Reading a Nanobody Interface on SurA, One Edit at a Time

The target is the survival protein SurA, a peptidyl-prolyl cis-trans isomerase from Enterobacterales.

Target sequence: MGWGRIQELPGIFAQALSTAKKGDIVGPIRSGVGFHILKVNDLRGGTQNISVTEVHARHILLKPSPIMNDAQAQAKLEQIAAEIKSGKITFAQAAKTYSEDPGSANQGGDLGWATPTSLTRRSAMR

The binder is a nanobody, numbered sequentially along the chain shown.

Starting binder sequence: QVQLVESGGGLVQAGGSLRLSCAASGYTSNIYEMGWFRQAPGKEREGVAAMRFFGDKPLYADSVKGRFTISRDKGKNTVYLQMDSLKPEDTATYYCAAARSDGYYSPTYHWGQGTQVTVSS

In silico complex, binder last:
């Protein structure tokens, strides 16, 4: 296969992931569509806790609705994160059960390898 | 614009049944949830049941579990609420609600005009 493309993460994820270590769960983070938690599965191309070139991440998205407002969606994600951290459920299983992201939910929230420092291209949008 | 039209309300004796329906029309792309709320006079509006479209996942208020069933026509933006074993406490105006997402912006929420359900003892 030719040269691989590194997926760019939204700026709100890049900041949260810039100090993350392998195994960390970060969030909840608000986006336009809802709330996210992310898991760092692996890191490459940088030094731990300073910078990374690429991160392999998973995520879970919850969208608010009239029956689940912003505070409730955030609280539900915090509960899910706690269950993952305690070992009651894996991140991948939780994503299959709860995530509202059709693009990744059935693959355990897998986003593949991406750069948390995609600011070069987003800065060019300015 | 999304329009929500409820039907199926009415007067019924306690222990009876009603079936509500709600059809969404207009700009219905990216609806990800439809559901039912109710409001009795002097009370706050409360959620009754909802269908999360991804995975067809129903949610119910504790007060209606086992008595009410939400269902959906797959591929259509129509939900139904089958209400069995009705009690006077279920008397309320029932509103259909929908959540829709336009990609990167906060979701928009849409409400119907409501249908009256009255349960007599």
């Amino acid at each position: 296969m030719g040269w691989g493309r590194i997926q760019e993460l939204p700026g709100i994820f890049a900041q949260a992931l810039s100090t993350a270590k392998k195994g960390d769960i970060v969030g909840p983070i608000r986006s336009g569509v809802g709330f996210h938690i992310l898991k760092v599965n692996d890191l490459r191309g940088g030094t731990q806790n300073i910078s990374v070139t690429e991160v392999h991440a998973r995520h879970i998205l919850l969208k608010p609705s009239p029956i689940m407002n912003d505070a409730q969606a955030q609280a539900k994600l915090e509960q899910i994160a706690a269950e993952i951290k305690s070992g009651k459920i894996t991140f991948a299983q939780a994503a299959k059960t709860y995530s509202e992201d059709p693009g990744s939910a059935n693959q355990g929230g897998d986003l593949g390898w991406a750069t948390p420092t995609s600011l070069t291209r987003r800065s060019a949008m300015r | 614009q999304v329009q929500l039209v409820e039907s199926g309300g009415g007067l019924v004796q306690a222990g009876g049944s009603l079936r509500l329906s709600c059809a969404a029309s207009g700009y219905t792309s990216n609806i990800y949830e439809m559901g039912w709320f109710r409001q009795a006079p002097g009370k706050e509006r409360e959620g009754v049941a909802a269908m999360r479209f991804f995975g067809d996942k129903p949610l119910y208020a504790d007060s209606v579990k086992g008595r009410f069933t939400i269902s959906r026509d797959k591929g259509k933006n129509t939900v139904y609420l089958q209400m069995d074993s009705l009690k006077p406490e279920d008397t309320a105006t029932y509103y259909c609600a929908a959540a829709r997402s336009d990609g990167y912006y906060s979701p928009t929420y849409h409400w119907g005009q409501g249908t009256q359900v009255t349960v007599s003892s």

All structures and binding effects described here are computed predictions; none has been measured.

The first candidate carries Y104L and Y105F, neighboring edits in CDR3, and is expected to reduce affinity greatly. In the incumbent, both tyrosines lie lightly against the target's G32 and V33. The model finds no trustworthy placement for the variant, so its new contacts cannot be read. L104 loses an aromatic ring and F105 a hydroxyl, which may weaken this patch, but the two effects cannot be separated. The incumbent stays.

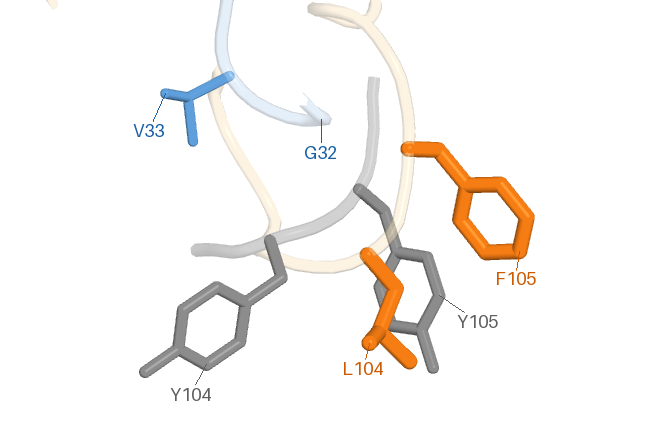
Close-up of Y104L and Y105F laid onto the earlier design's pose, with the old side chains gray, the new ones orange and the target's G32 and V33 blue. Here and below, any dashes link polar atoms that lie close in one sampled model; only those that persist from model to model count as bonds in the text.

The next candidate pairs G103T with Y105F, again in CDR3. It is expected to reduce affinity by a wide margin. G103 grazes the target's V33, and Y105 touches G32 and V33. Once more the variant has no reliable modelled pose. T103 adds bulk where glycine has no side chain, and F105 again lacks the hydroxyl; either could contribute. Neither edit is kept.

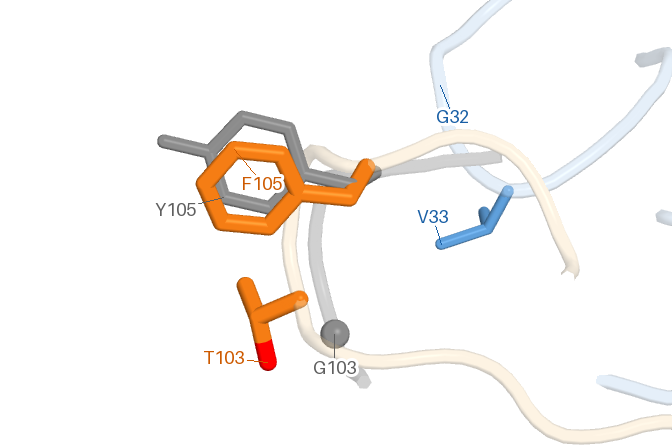
Close-up of G103T and Y105F beside the target's G32 and V33.

Farther along CDR3, a candidate combines S106Q and P107Y. A large reduction in affinity is expected. In the incumbent, S106 hydrogen-bonds to the target's R30 and P107 packs against its P64. Both replacements are larger, and a crowded fit is one plausible reason, though the model offers no dependable pose to confirm it. The incumbent is unchanged.

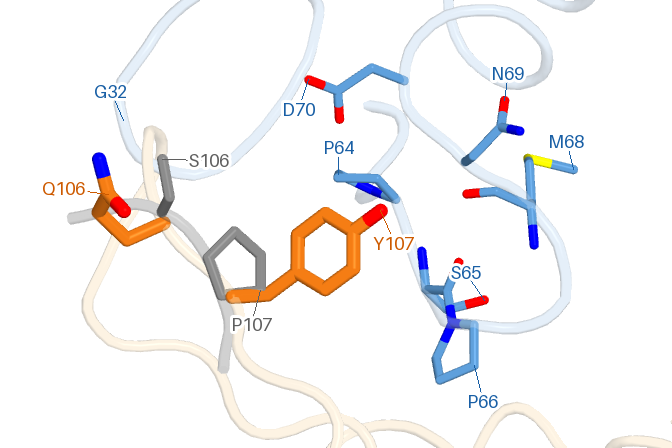
Close-up of S106Q and P107Y laid onto the earlier design's pose, with the target's G32, P64, S65, P66, M68, N69 and D70.

A98E is a single edit in CDR3, and this candidate is expected to reduce affinity greatly. A98 is small and just reaches the target's P66. Glutamate is larger and negatively charged, which probably suits a nonpolar proline neighbor less well. The variant's own contacts remain unknown, because its predicted placement is unreliable. A98 stays.

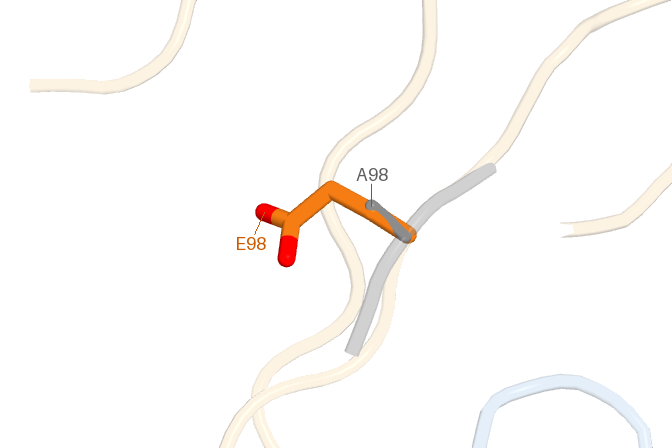
Close-up of A98E laid onto the earlier design's pose, with no target residue close enough to be drawn.

The following candidate joins R52W in CDR2 to A97G in CDR3, and is expected to reduce affinity severely. R52 hydrogen-bonds to the backbone of the target's K63 and forms a salt bridge with its E100; A97 packs on P66. Tryptophan has no positive charge to offer E100, a likely cost, while glycine gives up the small methyl group of A97. With no trustworthy pose, the shares of blame stay open. Both edits are dropped.

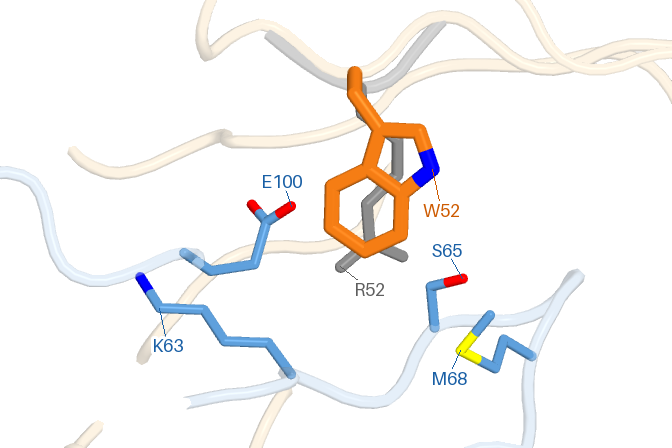
Close-up of R52W laid onto the earlier design's pose, with the target's K63, S65, M68 and E100.

Y109R, near the end of CDR3, is tried alone and is expected to reduce affinity greatly. Y109 packs on the target's S65 and P66 and hydrogen-bonds to the backbone of S65. Arginine replaces an aromatic ring with a charged chain, which may cost packing in this pose. The model does not place the variant confidently. Y109 remains.

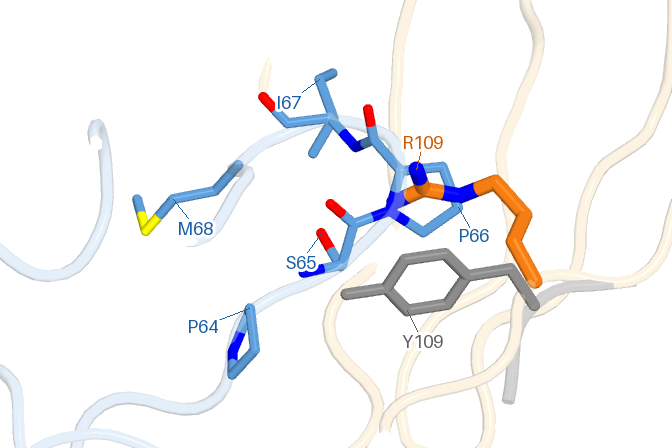
Close-up of Y109R laid onto the earlier design's pose, with the target's P64, S65, P66, I67 and M68.

A candidate with two CDR2 edits, A50M and L59A, is also expected to reduce affinity by a large amount. Both original residues meet the target's I67: A50 packs on it and L59 makes slight contact. One edit adds bulk and the other removes it, so the balance of sizes around I67 may be upset. No pose is reliable enough to test that idea or to divide the effect. The incumbent holds.

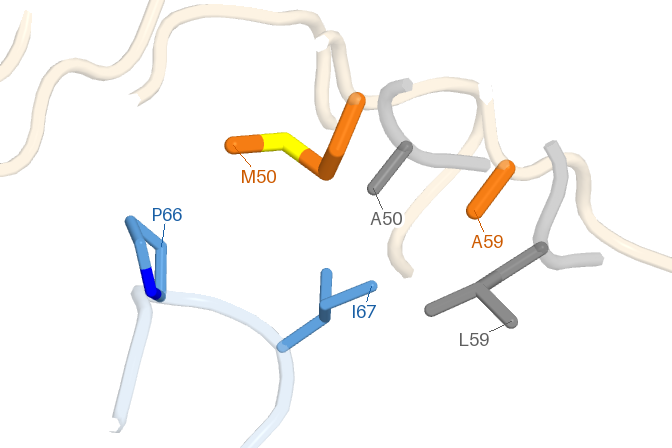
Close-up of A50M and L59A beside the target's P66 and I67.

R52Y changes that CDR2 arginine by itself, and is expected to reduce affinity greatly. At stake are the salt bridge with the target's E100 and the hydrogen bond to the backbone of K63. Tyrosine, like tryptophan, is aromatic but carries no positive charge, so losing the attraction to E100 is a reasonable inference. The variant's pose is again too uncertain to read. R52 is retained.

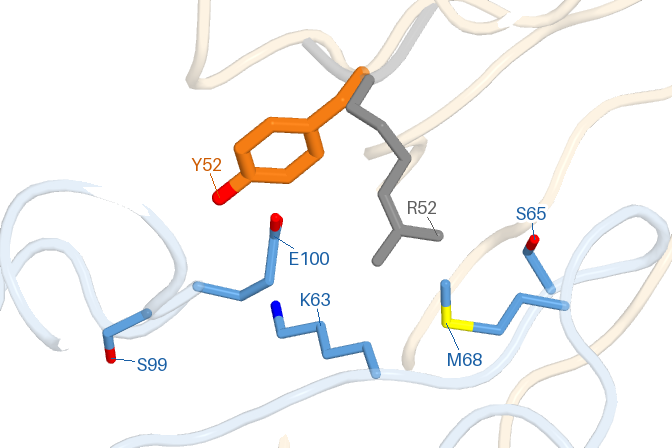
Close-up of R52Y laid onto the earlier design's pose, with the target's K63, S65, M68, S99 and E100.

Next come F54Y in CDR2 and D102E in CDR3, a candidate expected to enhance affinity. F54 packs on the target's E100, P102 and A105, whereas Y54 packs on E100 alone. Residue 102 has no lasting target contact in either form. The gains appear elsewhere: S101 hydrogen-bonds to K63, Y104 packs on P10, and S106 hydrogen-bonds to the backbone of G32. K57 and A97 lose contacts. These CDR3 gains may explain the result, but neither edit can be credited alone. Both are carried forward.

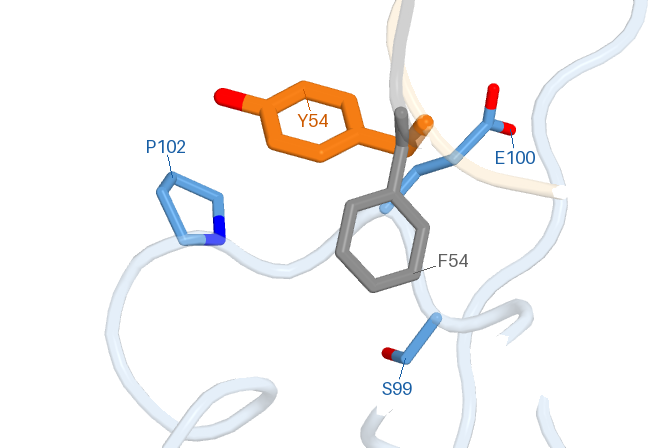
Close-up of F54Y with the old binder laid onto the new pose, showing the target's S99, E100 and P102.

Y109R returns on the new incumbent, and is expected to reduce affinity. Y109 packs on the target's S65 and P66; R109 keeps only P66. R52 and Y54 gain contacts, but Y32 loses a hydrogen bond to the backbone of P64, E33 one to S65, and F37 its packing on I67. Those losses probably outweigh the gains. The incumbent keeps Y109.

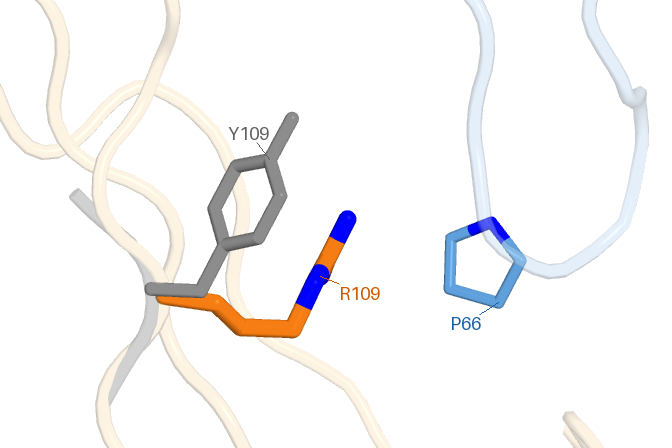
Close-up of Y109R with the old binder laid onto the new pose, showing the target's P66.

G55R is a lone edit in CDR2, and this candidate is expected to enhance affinity. G55 only skims the target's T97 and Y98. R55 hydrogen-bonds to the backbone of K96 and to N106, and the whole predicted pose shifts. Y32, E33 and F37 each lose a contact, while Y32, A50 and R52 gain others. A long, polar side chain where there was none plausibly supplies the new hydrogen bonds. R55 joins the incumbent.

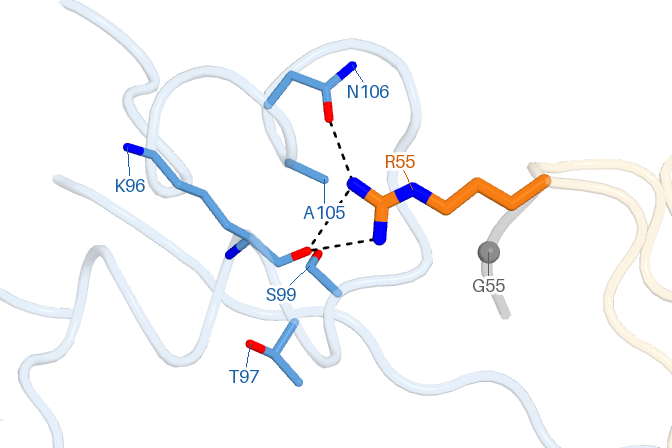
Close-up of G55R with the old binder laid onto the new pose, showing the target's K96, T97, S99, A105 and N106.

S101A and Y109R, both in CDR3, make up another candidate, and enhanced affinity is expected. In the shifted pose, Y109 has no lasting target contact, so replacing it may cost little; R109 lightly meets the target's P66. Residue 101 stays near V33 in either form, and E33 now packs on P66. The contacts only partly explain the gain, and the edits are not separated. Both are kept.

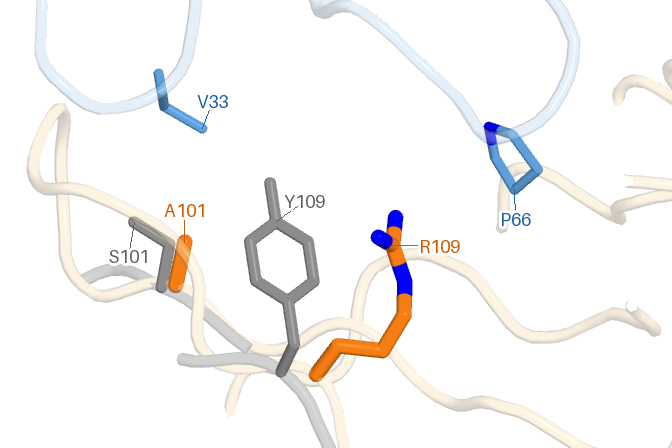
Close-up of S101A and Y109R beside the target's V33 and P66.

L59V in CDR2 and Y105V in CDR3 form a candidate expected to reduce affinity. V59 still packs on the target's I67, as L59 does. V105 gains a hydrogen bond between its backbone and that of V33, but R52 loses its hydrogen bond to the backbone of P64. That loss may matter, as may the smaller side chains; the contacts do not settle it. The incumbent stands.

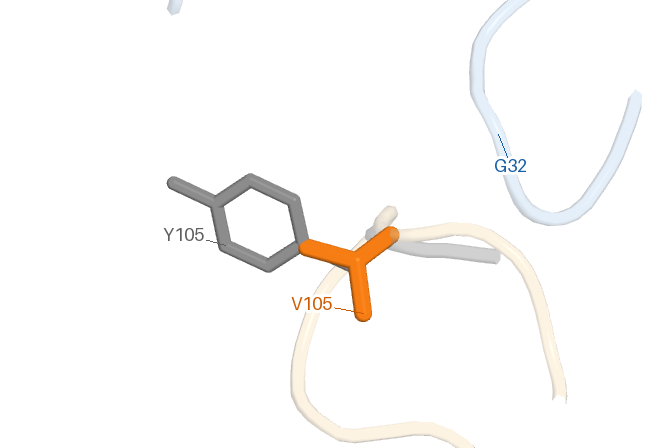
Close-up of Y105V beside the target's G32.

E33T in CDR1 comes with A101T in CDR3, and the expected effect is greatly reduced affinity. E33 packs on the target's P66, while T33 packs on S65; T101 packs on V33, which A101 only brushes. A50 and K57 gain contacts too. Yet R52 loses its salt bridge with E100 and its hydrogen bonds to the backbones of K63 and P64. Losing that charge pairing is the likeliest reason, though either edit could be behind it. Neither is adopted.

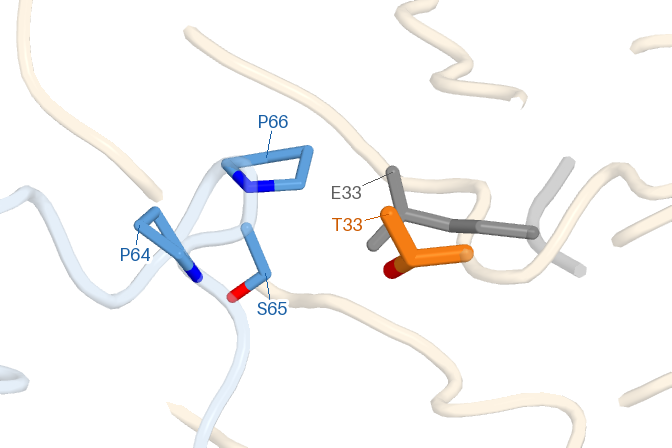
Close-up of E33T beside the target's P64, S65 and P66.

The last candidate has Y54V and R55K, adjacent in CDR2, and is expected to reduce affinity. Y54 packs on the target's E100, P102 and A105 and hydrogen-bonds to N106; V54 keeps only E100 and P102. K55 retains the hydrogen bond to the backbone of K96 but not the one to N106. Y104 also loses its contacts with H59 and D101. Valine's smaller, nonpolar side chain cannot replace tyrosine's hydrogen bond, a probable part of the cost. The incumbent is final.

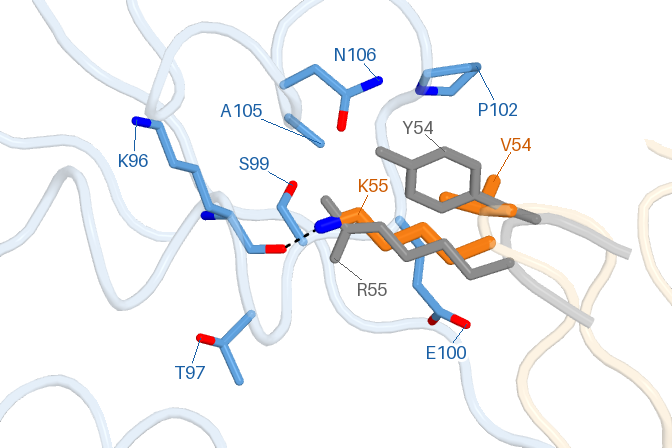
Close-up of Y54V and R55K beside the target's K96, T97, S99, E100, P102, A105 and N106.

The best design therefore carries F54Y, G55R, S101A, D102E and Y109R, and is expected to enhance affinity greatly over the starting binder.

Final binder sequence: QVQLVESGGGLVQAGGSLRLSCAASGYTSNIYEMGWFRQAPGKEREGVAAMRFYRDKPLYADSVKGRFTISRDKGKNTVYLQMDSLKPEDTATYYCAAARAEGYYSPTRHWGQGTQVTVSS

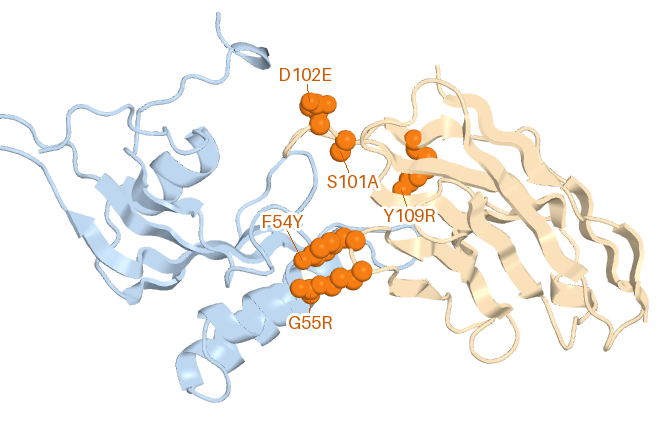
The whole final complex, with the target pale blue, the binder pale orange and the side chains that differ from the start shown as orange spheres.

What does this target want from a binder? The predictions favor a positive charge at position 52, facing the target's E100: tyrosine alone, and tryptophan alongside A97G, both fare much worse. At 55 they favor a long, polar side chain that reaches N106 and the backbone of K96. Arginine does this on its own evidence; lysine was tried only with Y54V. Tyrosine at 54 suits the surface formed by E100, P102, A105 and N106, though it arrived with D102E.

In CDR3, Y104 is a hub in the final model, touching P10, F13, V33, H36 and H59, and its aromatic, hydrogen-bonding side chain looks worth keeping. Every change at Y105 also fares worse, but always with a partner edit. Near P66, a small, uncharged residue at 98 is favored over glutamate. Around I67, the predictions favor leaving A50 and L59 alone, with the same caution about paired edits.

Position 109 teaches the subtlest lesson: arginine is unfavorable while tyrosine packs on S65 and P66, yet acceptable, alongside S101A, once the pose has shifted. An edit is best judged in the pose it enters. Above all, avoid giving up the charge at 52.